# Side-chain swaps in a minibinder against cadherin-related family member 2

The target was a cadherin domain of human cadherin-related family member 2.

Target sequence: QNTAFSTSINETLPVGSVVFSVLAVDKDMGSAGMVVYSIEKVIPSTGDSEHLFRILANGSIVLNGSLSYNNKSAFYQLELKACDLGGMYHNTFTIQCSLPVFLSISVVDQPDLDPQF

Starting binder sequence: GKPPPYTLREMTVNAPKSMSLHEVIMEVYEKYRDEIMEALKEDGVMVNLFGGPIKDHDDGTITYNIRINVEPKPPSQ

The two are predicted to dock like this:
């Protein structure tokens, strides 16, 4: 897959922080050719992982829930797409999209936690 | 030339935390605008700029990895 990307984020990253950004540029996108960005898939799909990340209209992916290396996942994979708003061609509504971008996110825990108690 | 998809550019960028990743992407776009527009002369392609943080530094800067890809565009007509 030529469109794969990896990034790392600290588990303490505040909700609302931007973790990734995409800008799609297309000469055929006129005023009606606004690009809609979407997260098509999040792995792992267990728990509330589907809602941990949100993509904004400008292509920025923001953290929408807290992270925990130990209590949630230390790794996520997102499938991202950028699509036009669609149009009618021969009475058929057609949406056209870029190839997906696959984003791997590693969650880093705090360094050396004194064990404790 | 080279059939899509392919990577036009890939780079690391250091930027202050006060600068949003979207703003970083926009700066990369402006820096490479001529190459991007040249690639877009080909019919049936689009260009994606994308990236994310790879290192958060103690000095208030972040290192990002940014990639510029030329992608095939599905037929619109």
């Amino acid at each position: 897959q030529n469109t794969a990307f990896s990034t790392s984020i600290n588990e303490t990253l505040p909700v609302g922080s931007v973790v990734f950004s995409v800008l799609a540029v297309d000469k055929d996108m006129g005023s009606a050719g606004m690009v809609v960005y979407s997260i098509e898939k999040v792995i792992p799909s267990t728990g509330d992982s589907e809602h941990l990340f949100r993509i904004l209209a400008n292509g920025s992916i923001v953290l929408n829930g807290s992270l925990s290396y130990n209590n949630k996942s230390a790794f996520y994979q997102l499938e991202l797409k950028a699509c036009d708003l669609g149009g009618m061609y021969h009475n058929t509504f057609t949406i056209q999209c870029s190839l997906p971008v696959f984003l791997s996110i590693s969650v880093v825990d705090q360094p050396d936690l004194d064990p404790q108690f | 030339g080279k059939p899509p998809p392919y990577t036009l550019r890939e780079m690391t960028v250091n930027a202050p935390k006060s600068m949003s990743l979207h703003e970083v992407i926009m700066e990369v776009y402006e820096k490479y605008r001529d190459e991007i527009m040249e690639a877009l002369k080909e019919d049936g392609v689009m260009v994606n700029l994308f990236g994310g943080p790879i290192k958060d530094h103690d000095d208030g800067t972040i290192t990002y990895n940014i990639r510029i890809n030329v992608e095939p565009k599905p037929p619109s007509q």

All structures and effects described here were computed, and none was measured in an experiment.

## P53Y+N65Y

P53Y+N65Y left the binder's predicted hold on the target about the same as that of the starting design, which remained the current lead. In the binder's second strand, P53 had rested against target V19 and made a backbone hydrogen bond to target T7, whereas Y53 only grazed T7. In the third strand, Y65 lay against target F5, as the asparagine had. Neither ring found a new partner.

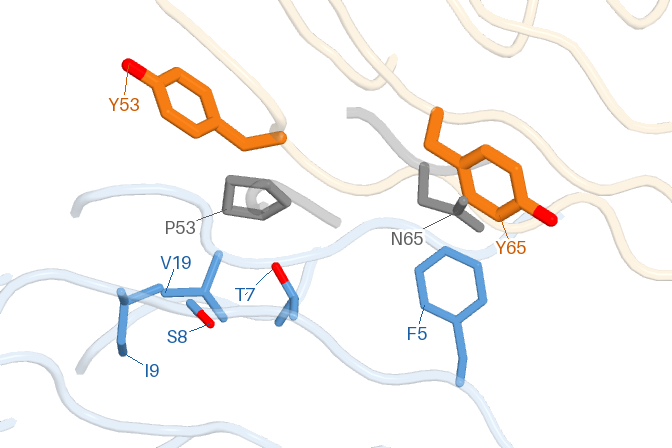
P53Y+N65Y near target F5, T7 and V19, with old side chains in gray, new ones in orange and target residues in blue. Dashes in these pictures mark polar contacts in a single prediction; a bond that most other predictions lack is treated as absent in the text.

## H22Q+N65Y

The H22Q+N65Y variant's predicted affinity was probably lower than the current lead's. In the binder's helix, H22 had leaned on target N58, while Q22 hydrogen-bonded to target S60 instead. Y65 again met target F5. Since N65Y had also appeared in a neutral pair, suspicion fell on H22Q, although that swap was not tested alone.

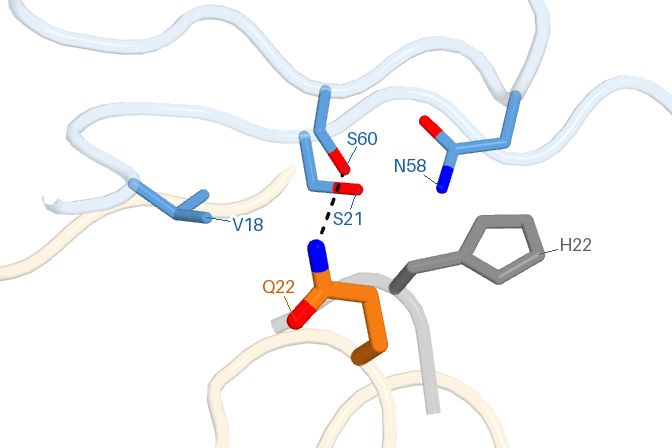
H22Q beside target N58 and S60.

## L21T+M46H

The L21T+M46H variant was expected, with some doubt, to bind more weakly than the current lead. Binder L21, in the helix, had covered target V18, F20 and S21, and the smaller, more polar threonine lost F20. In the second strand, H46 kept the methionine's contacts with target D26 and S98 and added M29 and C97. Reduced hydrophobic cover at binder position 21 may have outweighed those additions.

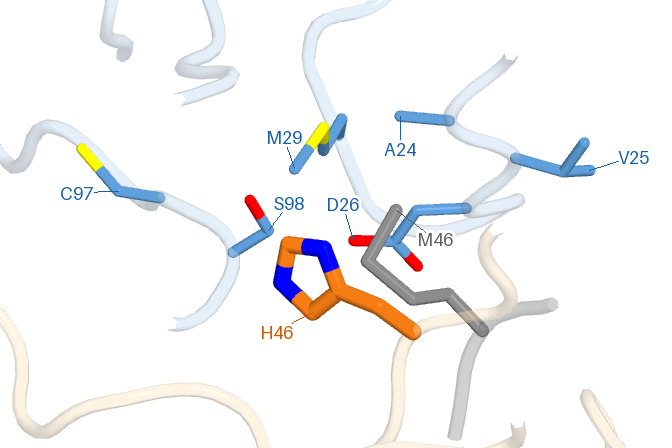
M46H among target D26, M29, C97 and S98.

## I25Y+F50Y

With I25Y+F50Y, modelled binding dropped far below that of the current lead. Binder I25 had sat against target S21 and L23, and binder F50 against the hydrophobic group of target F5, F20 and V22. The variant could not be placed reliably, so its contacts were unknown. Crowding at the helix or burial of a hydroxyl at binder position 50 could each have contributed.

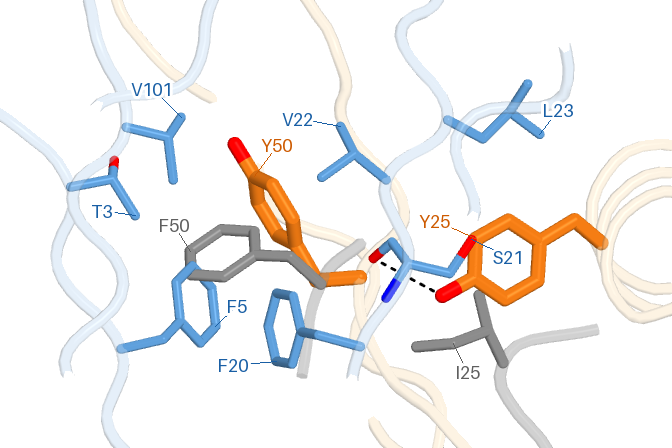
I25Y+F50Y with target F5, F20, S21, V22 and L23.

## L40V+K73Y

The binding prediction for L40V+K73Y was a loss against the current lead. In the helix, V40 touched target V25, D26 and K27 but lacked the leucine's backbone hydrogen bond to K27. In the third strand, Y73 exchanged the lysine's salt bridges with target D26 and D28 for a hydrogen bond to Q96 and packing along Q96, C97 and S98. Binder M46 and R67 also lost contacts, suggesting a wider shift that could not be assigned to either swap.

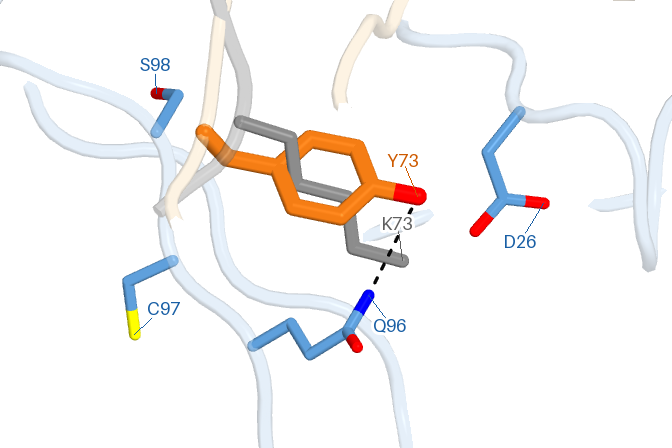
K73Y near target D26, Q96, C97 and S98, with the old binder overlaid on the new pose.

## L21I

Engineered into the current lead, L21I roughly preserved predicted binding. The isoleucine kept target V18 and S21 but lost F20, while binder P53 and D56 picked up target F117. The F20 contact thus seemed dispensable here, at least with an aliphatic side chain of the same size in place.

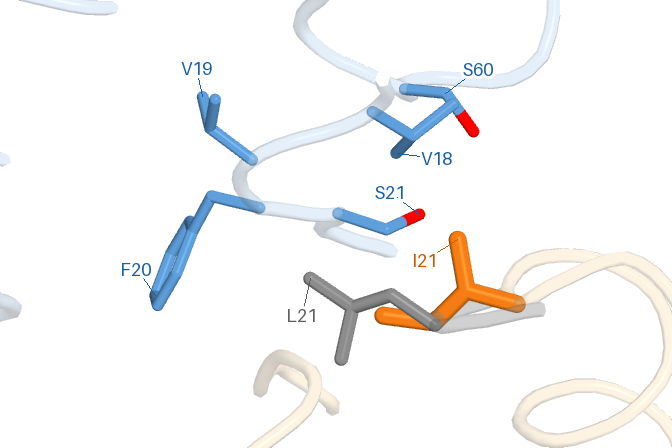
L21I beside target V18, F20 and S21.

## L21H+Y29F

L21H+Y29F left the binder's modelled hold looser than the current lead's. Of the leucine's target partners, H21 retained only V18. Farther along the helix, Y29 had spanned target L23 and V25, but F29 reached only V25. Both swaps thinned the helix's packing on the target strand, a plausible cause of the loss.

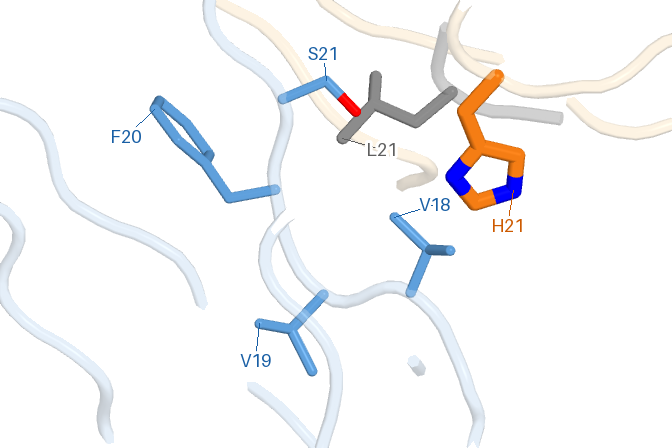
L21H with target V18, F20 and S21.

## F50E+S76L

The F50E+S76L variant's computed affinity was far lower than the current lead's. Binder F50 had occupied the patch formed by target F5, F20 and V22, and S76, in the binder's tail, had touched target Q96. No dependable arrangement emerged for the new complex. Burying a charge among hydrophobic residues is costly, which made F50E the likelier cause, though S76L could not be excluded.

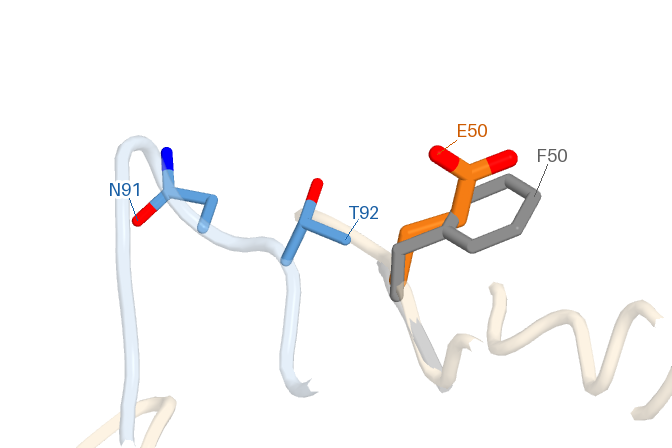
F50E with target N91 and T92, the old binder superimposed on the new pose.

## I25T+L49M

The I25T+L49M variant was expected to bind more weakly than the current lead. Binder T25 kept target L23 but lost S21. In the second strand, M49 preserved both the leucine's backbone hydrogen bond and its packing with target L23. A polar threonine or a more flexible methionine may have suited that hydrophobic neighbor less well.

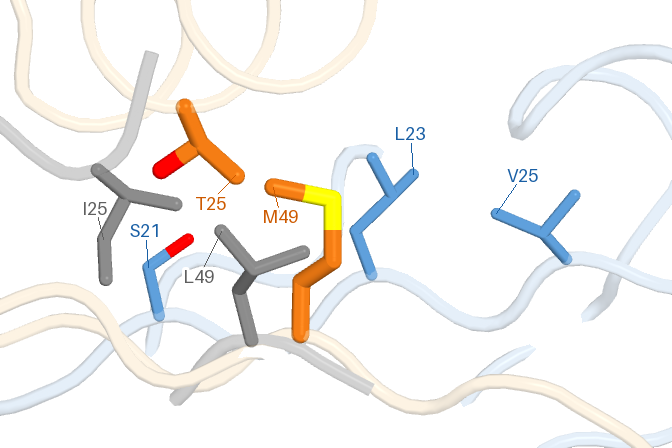
I25T+L49M around target S21, L23 and V25.

## F50M+R67A

With F50M+R67A, modelled binding held about steady, and the starting design remained the current lead. Binder M50 kept target F5, F20 and V22 and also reached V101. In the third strand, A67 still touched target F5 but lost the arginine's hydrogen bond to the backbone of target A4. Binder N69 and E71 gained hydrogen bonds to target N2, so gains and losses may have cancelled.

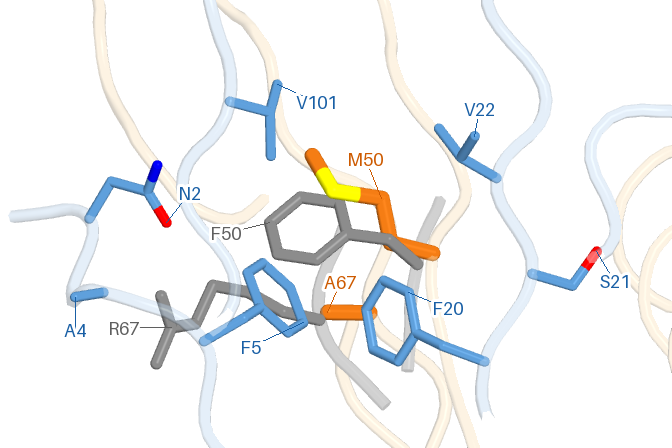
F50M+R67A near target A4, F5, F20, V22 and V101.

## P74V

The binding prediction for P74V was a large gain, and this variant became the current lead. In the third strand, P74 had simply rested on target C97. V74 formed a backbone-to-backbone hydrogen bond with C97 and packed against target L99. Proline lacks an amide hydrogen and restricts the backbone, so valine, which favors strands, probably allowed better pairing with the target strand. Binder M46 also gained contacts, including target A82 and C83.

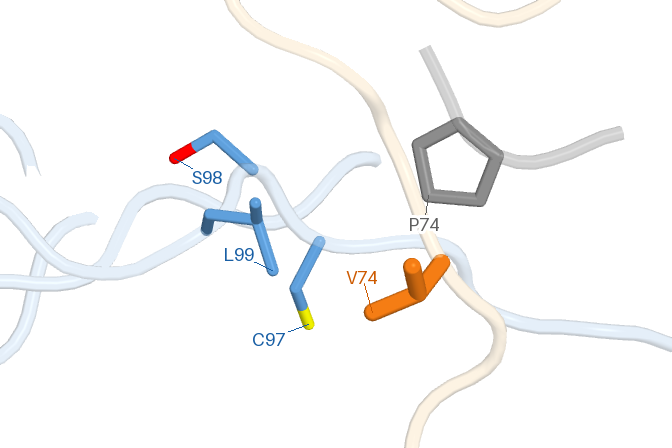
P74V alongside target C97, S98 and L99.

## D56E+K73I

Built into the current lead, D56E+K73I made little difference to predicted binding, and the pair was not kept. Binder position 56, in the second strand, had no lasting target contact with either side chain. I73 gave up the lysine's salt bridges to target D26 and D84 while staying against Q96 and C97. Those bridges apparently added little, as is common for charge pairs exposed to water.

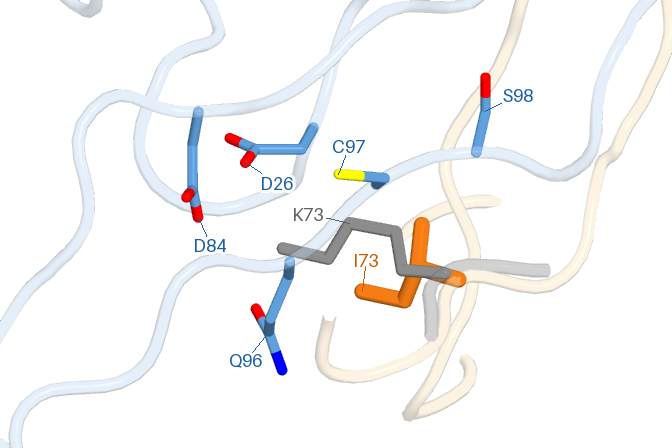
K73I near target D26, D84, Q96 and C97.

## I25V+S76D

I25V+S76D left the predicted hold tighter, and both swaps joined P74V in the current lead. Binder V25 lost target S21 but stayed on L23, as threonine had, though without a polar hydroxyl. In the tail, D76 retained the serine's backbone hydrogen bond and packing with target I95, adding a contact with C97 and a salt bridge to K81. The new charge pair offered the readiest explanation, but this variant did not separate the swaps.

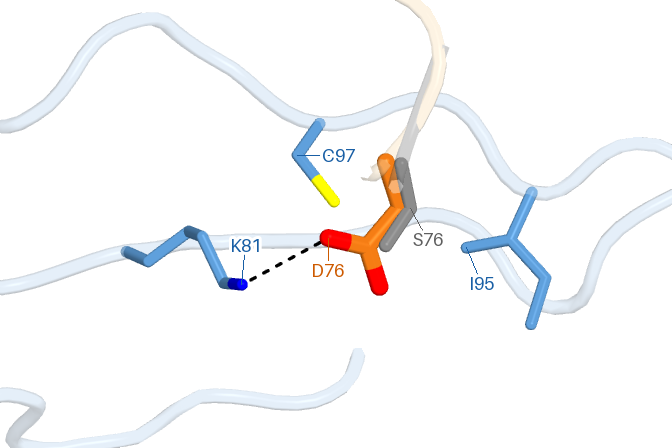
S76D with target K81, I95 and C97.

## D76H

The D76H variant's computed affinity was lower than the current lead's. Histidine kept the backbone bond to target I95 and the packing on I95 and C97, but the salt bridge to target K81 disappeared. Although contacts also shifted elsewhere, this single swap supported the value of a negative charge at binder position 76.

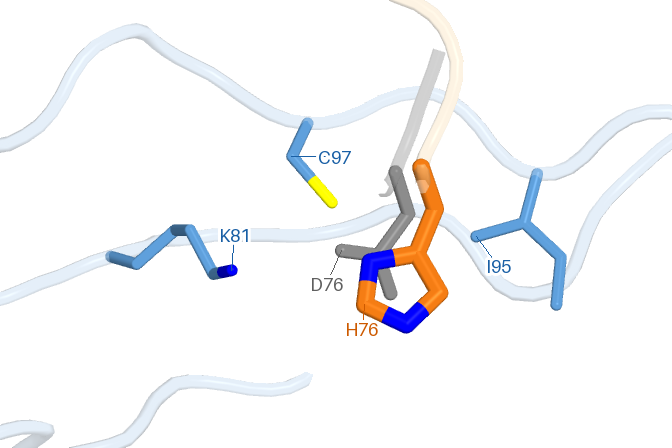
D76H beside target K81, I95 and C97.

## N48M+K73I

The N48M+K73I variant was expected to bind more tightly than the current lead, and both swaps were carried forward. In the second strand, N48 had touched only target A24, whereas the longer, nonpolar methionine also reached V101. I73 shed salt bridges to target D26, D28 and D84 and lay against Q96 and C97. K73I had been part of a neutral pair, which pointed toward the methionine's hydrophobic reach, although the background had changed since then.

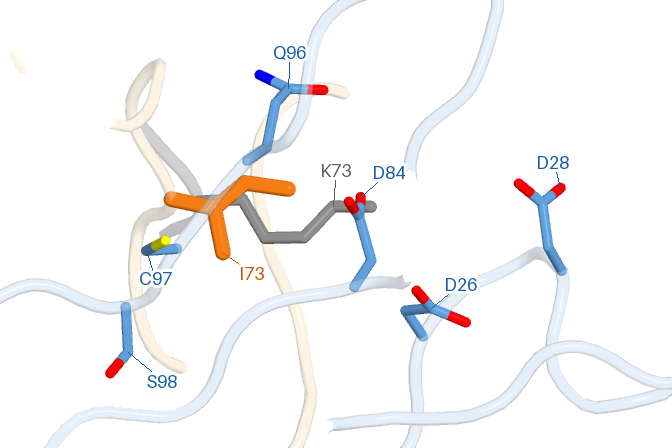
K73I among target D26, D28, D84, Q96 and C97.

## P53L+K55W

With P53L+K55W in the second strand, modelled binding stayed about level, and the current lead was unchanged. Binder P53 had only skimmed target T7 and V19, while L53 made a backbone hydrogen bond to T7. W55 reached target D112, where the lysine had lacked a stable partner. The contacts did not explain why these additions brought no benefit.

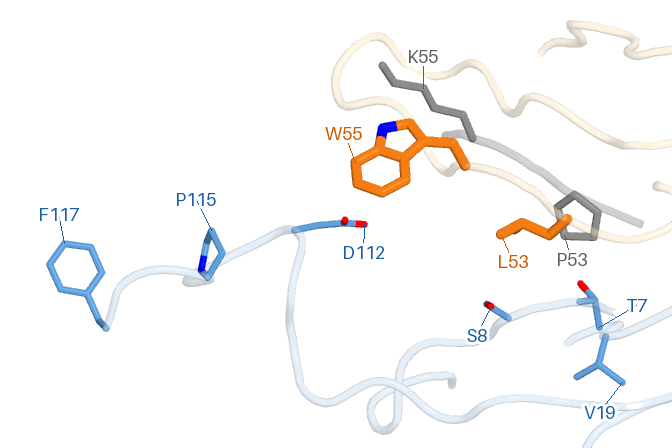
P53L+K55W near target T7, V19 and D112.

## K55E

The binding prediction for K55E was essentially no change, so the current lead kept its lysine. Neither side chain engaged the target consistently. Tolerance of a full charge reversal suggested that binder position 55 lay outside the working interface.

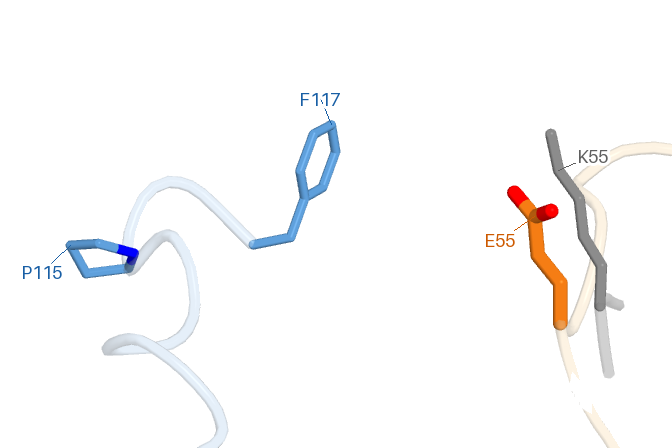
K55E with target P115 and F117.

## F50M

Introduced alone into the current lead, F50M loosened predicted binding. Binder F50 had contacted target T3, F5, F20, V22 and V101. Methionine lost T3 and V22, and binder M48 slipped off target V101. The broad ring seemed to fill this patch better. The same swap had been tolerated alongside R67A in the starting design, so its cost apparently depended on the surrounding residues.

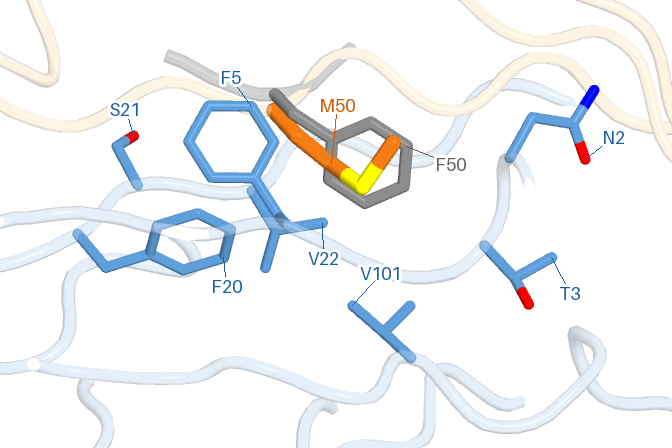
F50M among target T3, F5, F20, V22 and V101.

## M46N+I54Y

M46N+I54Y left the modelled hold looser than the current lead's. Binder M46 had touched target D26 and A82, but the shorter, polar asparagine kept only D26. Binder position 54, in the same strand, had no persistent target contact before or after. Binder M48 and F50 each lost a partner as well, so poorer packing along the second strand was a reasonable explanation.

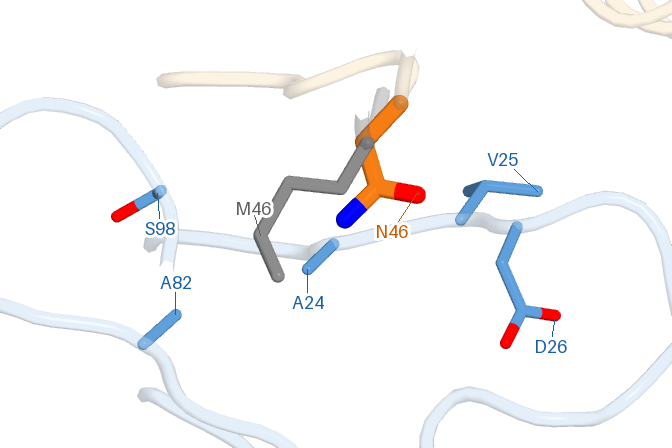
M46N near target D26 and A82.

## The final design

The best design overall was I25V+N48M+K73I+P74V+S76D. Its complex was modelled with confidence, and it was predicted to bind far better than the starting design.

Final binder sequence: GKPPPYTLREMTVNAPKSMSLHEVVMEVYEKYRDEIMEALKEDGVMVMLFGGPIKDHDDGTITYNIRINVEPIVPDQ

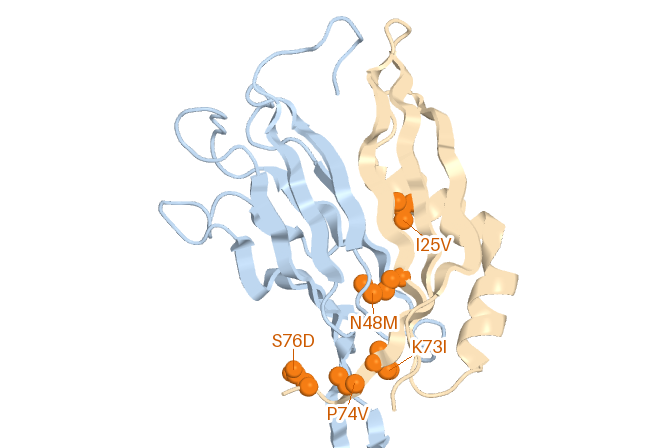
The whole final complex, with the target in pale blue, the binder in pale orange and the side chains that differ from the start as orange spheres.

## What this target wants from a binder

The predictions favored backbone pairing along two stretches of the target. Binder V47, L49 and G51 paired with target V25, L23 and S21, while binder V74 and D76 paired with target C97 and I95. Replacing proline with a strand-forming valine at binder position 74 gave the largest predicted gain.

Around that framework, the predictions favored hydrophobic side chains. These included phenylalanine at binder position 50 for target F5, F20, V22 and V101, and probably methionines at binder positions 46 and 48. The helix fared best with aliphatic residues at 21 and 25 and with Y29 retained. The clearest charge preference was for aspartate at binder position 76, opposite target K81. Binder position 73 could do without its salt bridges, and positions 53, 55 and 56 tolerated the swaps tried.

The predictions argued against proline at binder position 74 and histidine at 76. On the less direct evidence of paired swaps, they also disfavored polar side chains at 21, 25 and 46, a bulky ring at 25, and a hydroxyl or negative charge at 50.